# Side-chain swaps in a minibinder against a Lokiarchaeota phosphoesterase

The target was a phosphoesterase, or possibly one domain of it, from a Candidatus Lokiarchaeota archaeon.

Target sequence: MHIGIVSDTHVFMKTDFSGLIKRLRQHFGDVDLIIHAGDICTLEFLEALEKVAPVEAVCGNSDDSSIRDKLDFVKFLNIDKFRIGICHNELSPSIIKQENINIVISGHTHIPEIREEPGVLFLNPGSTTFPKSPPLNVKFQKRRVPLPTVIILELDGDISSAFIYSFMVNEESS

Starting 64-residue minibinder: MSEEERLRFRIREVRDEEEAADNNVFVRDGGKRLAVDIEGEISLETRREIQRLLIEIMKERRRQ

Here is the predicted structure of the unmutated complex.
């Protein structure tokens, strides 16, 4: 199953999102499902995204009342052999264990992440709109200009594969 | 050609506590995990092809 993962799109009321939708259509043109991990922020954008592919979405901390009235804060999916938990803030270890989650999808930080722990894959697609650099840590860290990102997830039986895709919104560079 | 240019693609086994790097492709089969480190500009379509190839490799290793 081919899945596009996006988060923190932050499309506010009366914002022109045609460029962002065009890019997401290019990136997700062949996906079976889009997962949006919250901070959408308007129903108009969510409806436009649903025209690209079927959408499973959760509400985030910056979503307006139209989104908060429509979407849950947590969603669980079963796809192939995987139990997926979607929440804007990363699910707690107790919920991950209680719900038998193998894949945790979150947003909020605007920092893309693929992280593994025994039995659990953690995915954060970052932000298409307000990307952030990771915080400085004691290990070597390459500082880079943060770019808009998504995650492409492929599920096939009990095999999972994911990558972060960084892109420029401006199509003139190539 | 420098050795840095030869590391444009690197396949490695993922161990514990792996942090994401930009444009990595990961594949996971229960206990085994692989990553492809990608340096430089590669199309989304090429990354998808790498992803599918890694899935097929993992399937082949399981069949014996």
């Amino acid at each position: 199953m081919h899945i596009g993962i996006v988060s923190d799109t932050h499309v506010f009321m009366k914002t022109d999102f045609s460029g962002l939708i065009k890019r997401l259509r290019q990136h997700f043109g062949d996906v079976d499902l889009i997962i949006h991990a919250g901070d959408i922020c308007t129903l108009e954008f969510l409806e436009a995204l649903e025209k690209v592919a079927p959408v499973e979405a959760v509400c985030g901390n910056s979503d307006d009342s139209s989104i908060r009235d429509k979407l849950d804060f947590v969603k669980f999916l079963n796809i192939d052999k995987f139990r997926i938990g979607i929440c804007h803030n990363e699910l707690s270890p107790s919920i991950i264990k209680q719900e038998n989650i193998n894949i945790v999808i979150s947003g909020h930080t605007h920092i893309p992440e693929i992280r593994e722990e025994p039995g659990v894959l953690f995915l954060n697609p970052g932000s298409t709109t307000f990307p952030k650099s990771p915080p400085l840590n004691v290990k070597f860290q390459k500082r880079r200009v943060p770019l808009p990102t998504v995650i492409i997830l492929e599920l096939d039986g009990d095999i999972s594969s994911a990558f972060i895709y960084s892109f420029m919104v401006n199509e003139e560079s190539s | 050609m420098s050795e840095e240019e030869r590391l444009r693609f690197r396949i490695r086994e993922v161990r514990d506590e792996e942090e994401a790097a930009d444009n990595n492709v990961f594949v996971r089969d229960g206990g085994k995990r692989l990553a492809v480190d990608i340096e430089g500009e590669i199309s989304l379509e090429t990354r998808r092809e790498i992803q599918r190839l890694l899935i097929e490799i993992m399937k082949e290793r399981r069949r014996q």

The site consisted mainly of target strands around I114–E116, I152–D156 and I159–Y165, with helical H27 at one side. The binder's second strand paired with the backbone of target S160 and A162, while its helix lay across target I159, S161, F163 and Y165. All complexes were modeled, and the binding outcomes were predicted from those models rather than measured.

Each candidate was made from, and compared with, the best design so far, called the parent. Swaps name binder residues.

## E19D and R48Q

Binder loop residue E19 grazed target I114. Helical R48 hydrogen-bonded to target H2, packed against H2 and F163, and formed a salt bridge with E154. Computed binding stayed about level, and the parent was kept. D19 had no stable contact, while Q48 retained everything but the salt bridge, which therefore appeared dispensable.

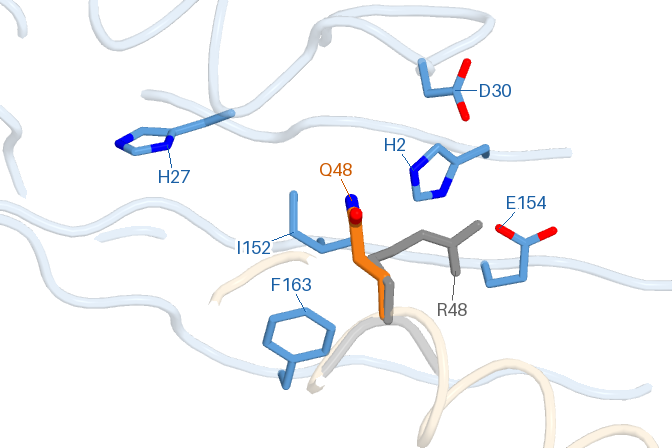
R48Q near target H2, E154 and F163, with the old side chain gray, the new one orange and target residues blue. The close-ups each come from a single predicted structure, whose polar contacts are dashed; the description keeps to bonds found in a majority of the models.

## N23D and Q51L

N23, in a binder loop, brushed target I164. Helical Q51 hydrogen-bonded to target S161 and the backbones of I152 and S161, and lay against E154 and F163. The pair was predicted to weaken binding greatly and was dropped. The candidate could not be placed reliably. Leucine cannot supply the amide's hydrogen bonds, a plausible cause, although N23D may have contributed.

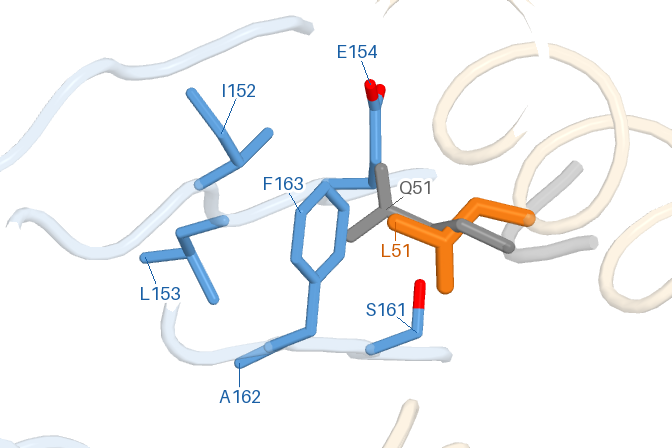
Q51L among target I152, E154, S161 and F163.

## D29M and R62M

The binder's strand residue D29 rested on target I159, near the like charge of D158, with which helical R62 formed a salt bridge. Computed binding hardly moved, so the parent stayed. Both methionines packed against target I159, and M29 also touched D158. Removing a repulsion may have offset losing an attraction, or neither mattered much.

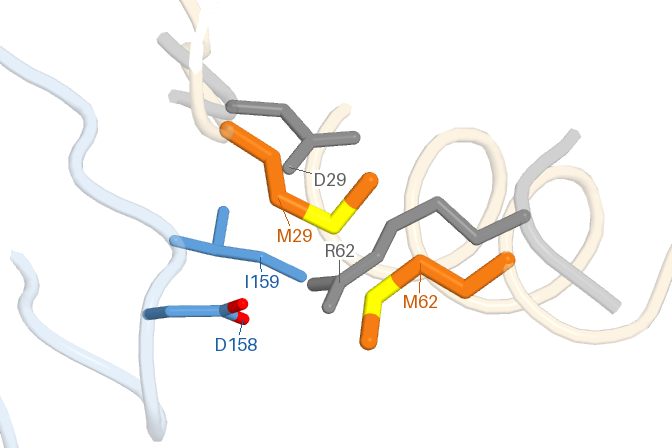
D29M and R62M beside target D158 and I159.

## R33N and R62K

R33, on the binder's third strand, lay against target E116 and formed a salt bridge with it; R62 paired with target D158. These swaps left predicted binding essentially unchanged and were not kept. N33 hydrogen-bonded to target E116, and K62 preserved the D158 bridge while touching I159. Both acids still had polar partners, which may explain the tolerance.

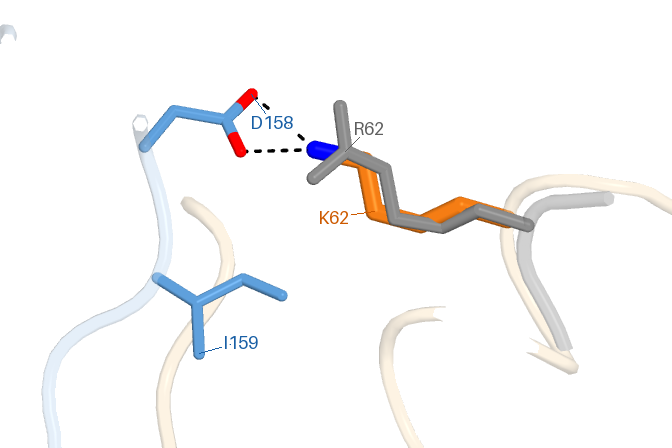
R62K beside target D158 and I159.

## N24H and Q51N

Binder strand residue N24 lightly touched target A162, F163 and I164, while Q51 hydrogen-bonded to target I152 and S161. Computed binding went down, and the candidate was rejected. Its position on the target was uncertain. Asparagine keeps the amide but is one carbon shorter, so it may have fallen short of the target backbone; the effect of N24H was not separable.

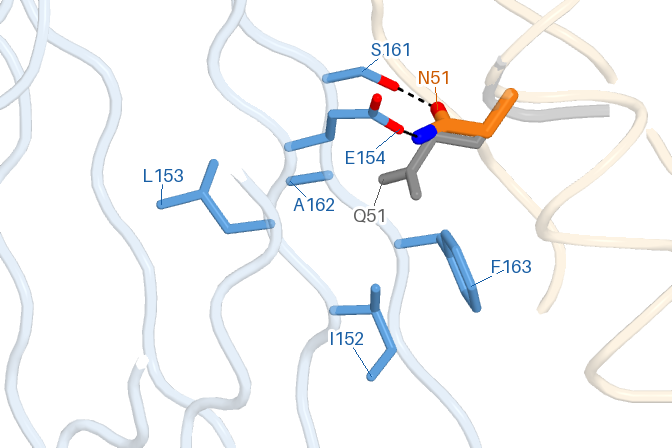
Q51N near target I152, S161 and F163.

## E17Q and R52Y

E17, in a binder loop, skimmed target E116, and helical R52 had no persistent target contact. Predicted binding was much the same, and the parent remained. Q17 still only skimmed target E116, while Y52 packed against target E154. Neither removing an acid near another acid nor adding a ring brought an evident benefit.

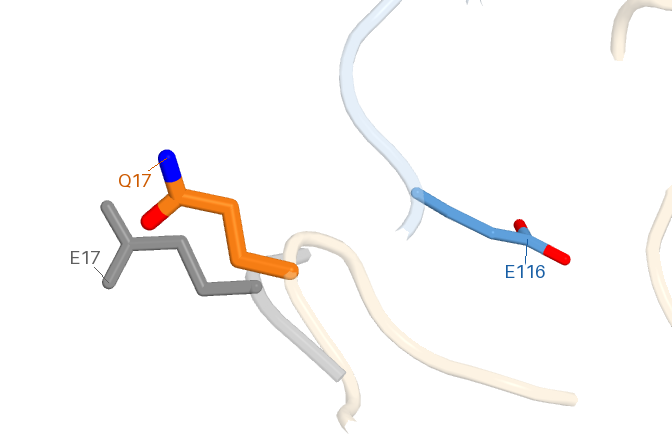
E17Q next to target E116.

## N24G and R47A

Binder N24 had only glancing contacts with target A162–I164, whereas helical R47 lay on target F163 and Y165. Trimming both made little difference to computed binding, and neither swap was retained. G24 remained marginal, and A47 touched target F163 alone. Binder A20 also lost its backbone hydrogen bond to target I114. Neither original side chain seemed essential.

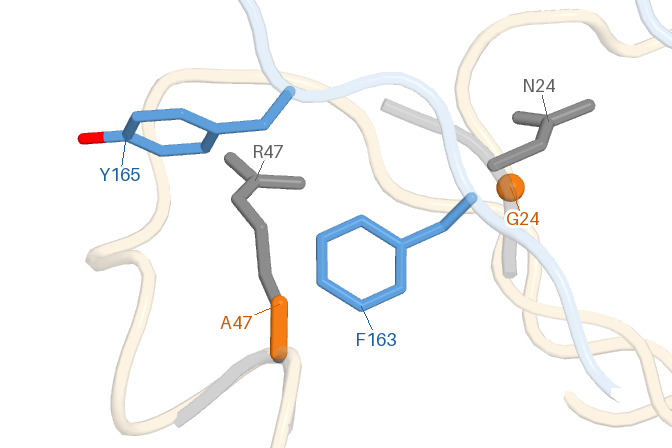
N24G and R47A near target F163 and Y165.

## L44T and K59I

On the binder helix, L44 packed against target H27, F163 and Y165, while K59 lay on target I159 and D156 and formed a salt bridge with the latter. The swaps were predicted to weaken binding and were discarded. No dependable binding mode emerged. Small, polar threonine may have covered the aromatic patch poorly, but isoleucine also removed the charge facing target D156.

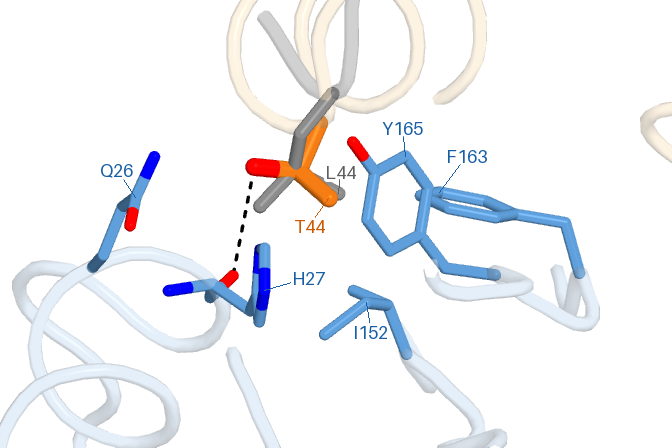
L44T near target H27, F163 and Y165.

## R47A and Q51A

Binder R47 covered target F163 and Y165, and Q51, a helical turn away, hydrogen-bonded to target I152 and S161. Computed binding fell, leaving the parent in place. The modeled complex was unreliable. Because R47A had been tolerated alongside N24G, loss of the glutamine and its hydrogen bonds was the likelier cause.

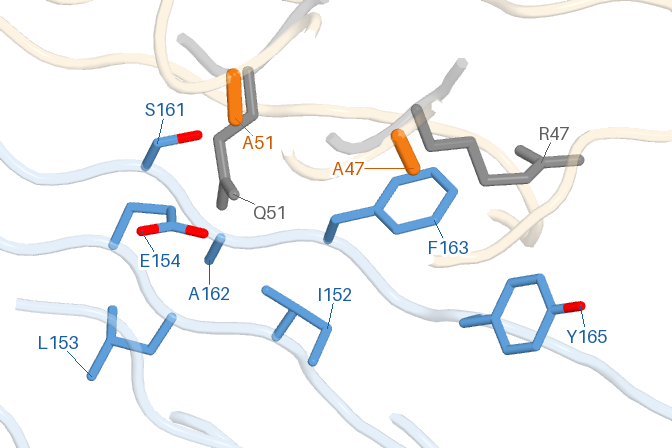
Q51A and R47A near target I152, S161, F163 and Y165.

## E18I and F26I

Binder loop residue E18 grazed target R115 and E116. F26, in the paired strand, packed against target I114 and made backbone hydrogen bonds with S161 and A162. Computed binding went down sharply, and the candidate was set aside. It had no well-defined placement. Branched isoleucine may have fitted poorly where the flat ring had lain, although E18I could not be excluded.

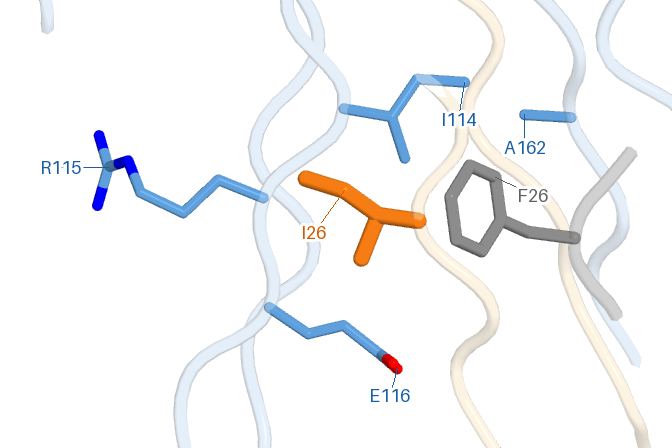
F26I laid onto the parent's pose, near target I114, E116 and A162.

## F26Y and L44E

Binder F26 rested on target I114, and L44 on target H27, F163 and Y165. Together the swaps were predicted to weaken binding, so the parent stood. The model did not settle on a trustworthy arrangement. Both swaps brought polar groups to packing positions, and burying either the hydroxyl or the carboxylate could have been costly.

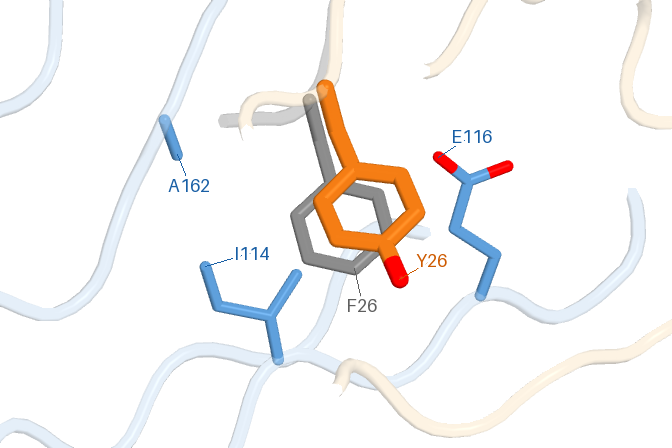
F26Y beside target I114, E116 and A162.

## E17H and I55D

Binder E17 had slight contact with target E116, while helical I55 sat against target E154, D156, I159 and S161. A large drop in computed binding followed, and the candidate was dropped. Its docking was uncertain. Aspartate would replace hydrophobic packing with a negative charge between two target acids, making I55D the more plausible cause, though it was not tried alone.

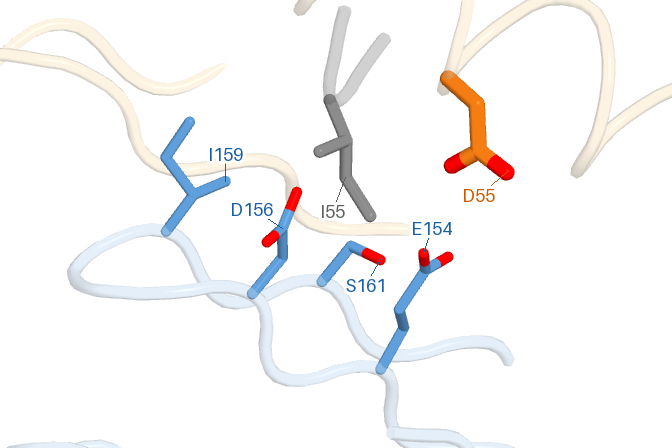
I55D among target E154, D156, I159 and S161.

## N24D and Q51K

Binder N24 lay loosely beside target A162–I164, and Q51 hydrogen-bonded to target I152 and S161. This combination was predicted to weaken binding severely and was not kept. No credible complex was obtained. Lysine can donate hydrogen bonds but cannot accept them, so it probably could not stand in for the amide. N24D may have added to the loss.

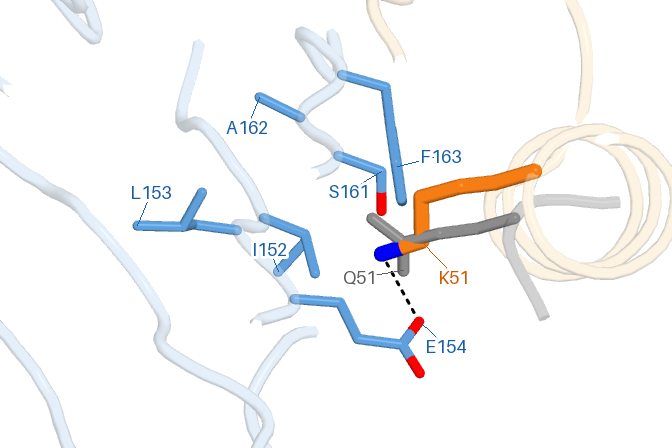
Q51K among target I152, E154, S161 and F163.

## E18R and R48N

Binder E18 brushed target R115 and E116; R48 contacted target H2, E154 and F163. Computed binding was little changed, and the parent continued. R18 found no lasting partner, and N48 only packed against target H2. Binder A20 lost contact with target I114, while binder D22 gained a hydrogen bond to target S166. The arginine at 48 again appeared replaceable.

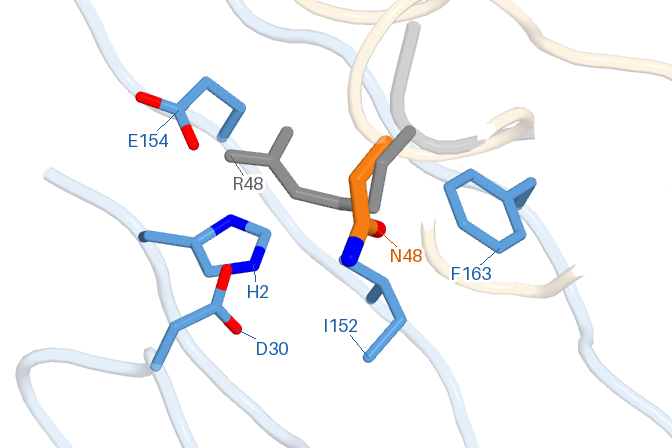
R48N near target H2, E154 and F163.

## F26Q and R48F

Binder F26 packed against target I114, while R48 reached target H2, E154 and F163. Predicted binding weakened, and neither swap was carried forward. The binder's placement was doubtful. Since position 48 had accepted two other residues, suspicion fell on the loss of the ring at 26, although phenylalanine at 48 was a different, wholly nonpolar change.

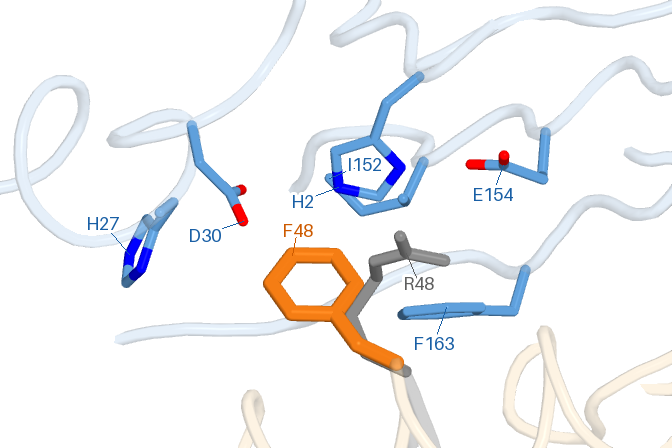
R48F near target H2, D30, E154 and F163.

## E17L and N23Y

In the binder loop, E17 and N23 made only light contact with target E116 and I164, respectively. Computed binding went up, and this candidate became the parent. L17 packed against target E116 and gained a backbone hydrogen bond to it, while Y23 packed against target R143 and I164. Binder F26 and R28 added packing on target A162 and L121, respectively, although binder A20 left target I114. Larger nonpolar surfaces at two underused positions probably helped, but neither swap could be credited alone.

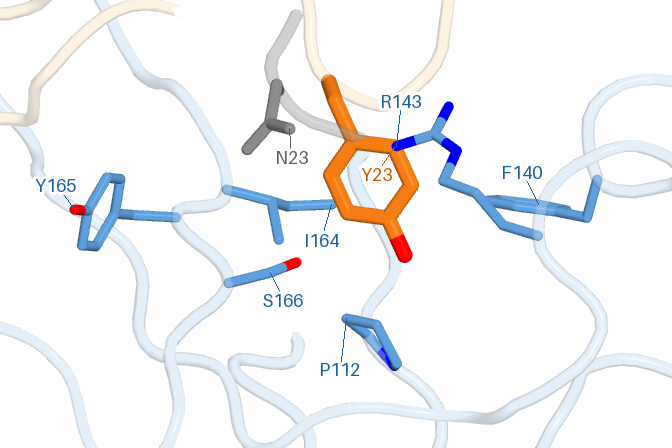
N23Y near target F140, R143 and I164.

## Y23L and F26R

In the new parent, binder Y23 lay against target R143 and I164. F26 packed on target I114 and A162, with a backbone hydrogen bond to S161. Computed binding went down steeply, so the parent was retained. The candidate could not be positioned with confidence. Both rings were gone, and the charge at 26 probably suited its nonpolar neighbors poorly.

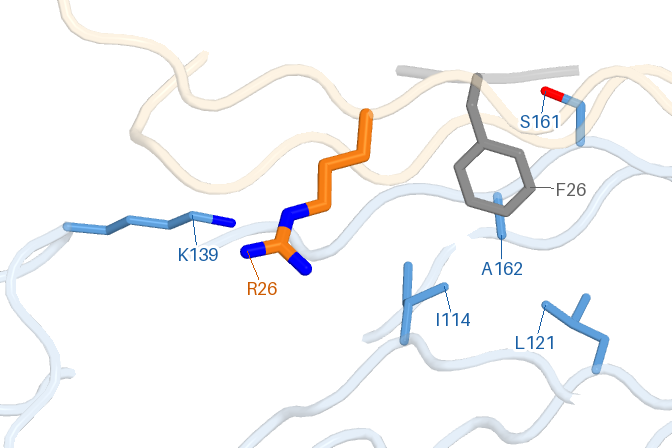
F26R laid onto the parent's pose, near target I114, L121 and A162.

## L44I and R48K

Binder L44 packed against target H27, F163 and Y165. In this parent, R48 hydrogen-bonded to target H2, formed a salt bridge with D30 and touched F163. The swaps were predicted to strengthen binding, and both were kept. I44 packed against target Q26, H27 and Y165, while K48 retained only the D30 bridge.

Elsewhere, binder Y23 packed on target I114 and hydrogen-bonded to its backbone, and binder N24 gained a backbone hydrogen bond with target I164. Binder L17 lost its packing on target E116, and F26 lost its S161 bond and A162 packing. The conservative swaps may have let the binder reseat with longer strand pairing, though their individual roles were unresolved.

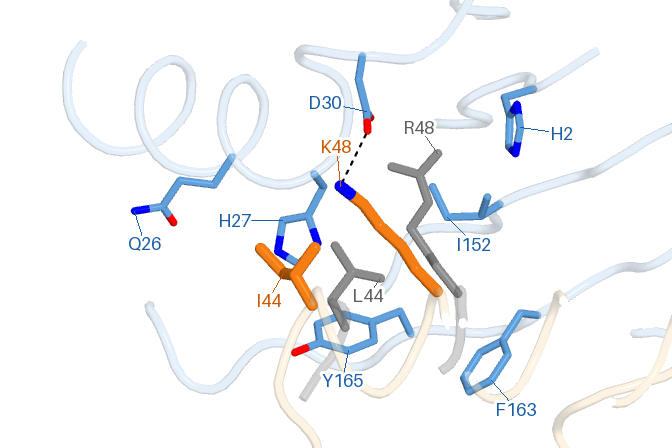
L44I and R48K near target Q26, H27, D30 and Y165.

## The final design

The best design carried E17L, N23Y, L44I and R48K. Its computed binding was far above that of the start, and its interface was modeled with confidence.

Final sequence: MSEEERLRFRIREVRDLEEAADYNVFVRDGGKRLAVDIEGEISIETRKEIQRLLIEIMKERRRQ

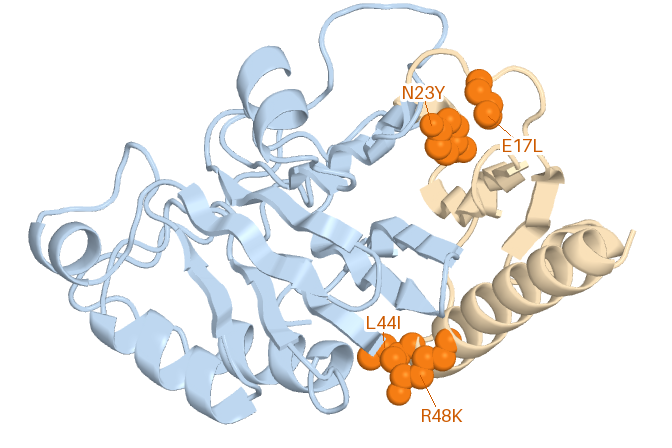
The final complex, with the target pale blue, the binder pale orange and side chains that differ from the start as orange spheres.

## What the predictions favored

The predictions favored a binder strand paired with the backbone of target S160, A162 and I164, flanked by nonpolar packing. Phenylalanine was preferred at binder position 26, finally resting on target I114, E116 and L121. Glutamine was preferred at 51, where its length and amide suited target I152 and S161. Every candidate that replaced either residue had weaker predicted binding, although each also carried a second swap.

The models also favored a hydrophobic residue at binder 44, against target H27 and Y165, and isoleucine at 55, against target I159. Tyrosine at 23 with leucine at 17 improved computed binding as a pair, as did isoleucine at 44 with lysine at 48. Binder R28, R33, K48, R52 and K59 supplied positive charge to target E116, D30, E154 and D156, though the salt bridges at 33, 48 and 62 could each be lost with little predicted change.

The choices to avoid, on these predictions, were replacing F26 or Q51, putting a small polar or acidic residue at 44, and placing an acid at 55 between target E154 and D156.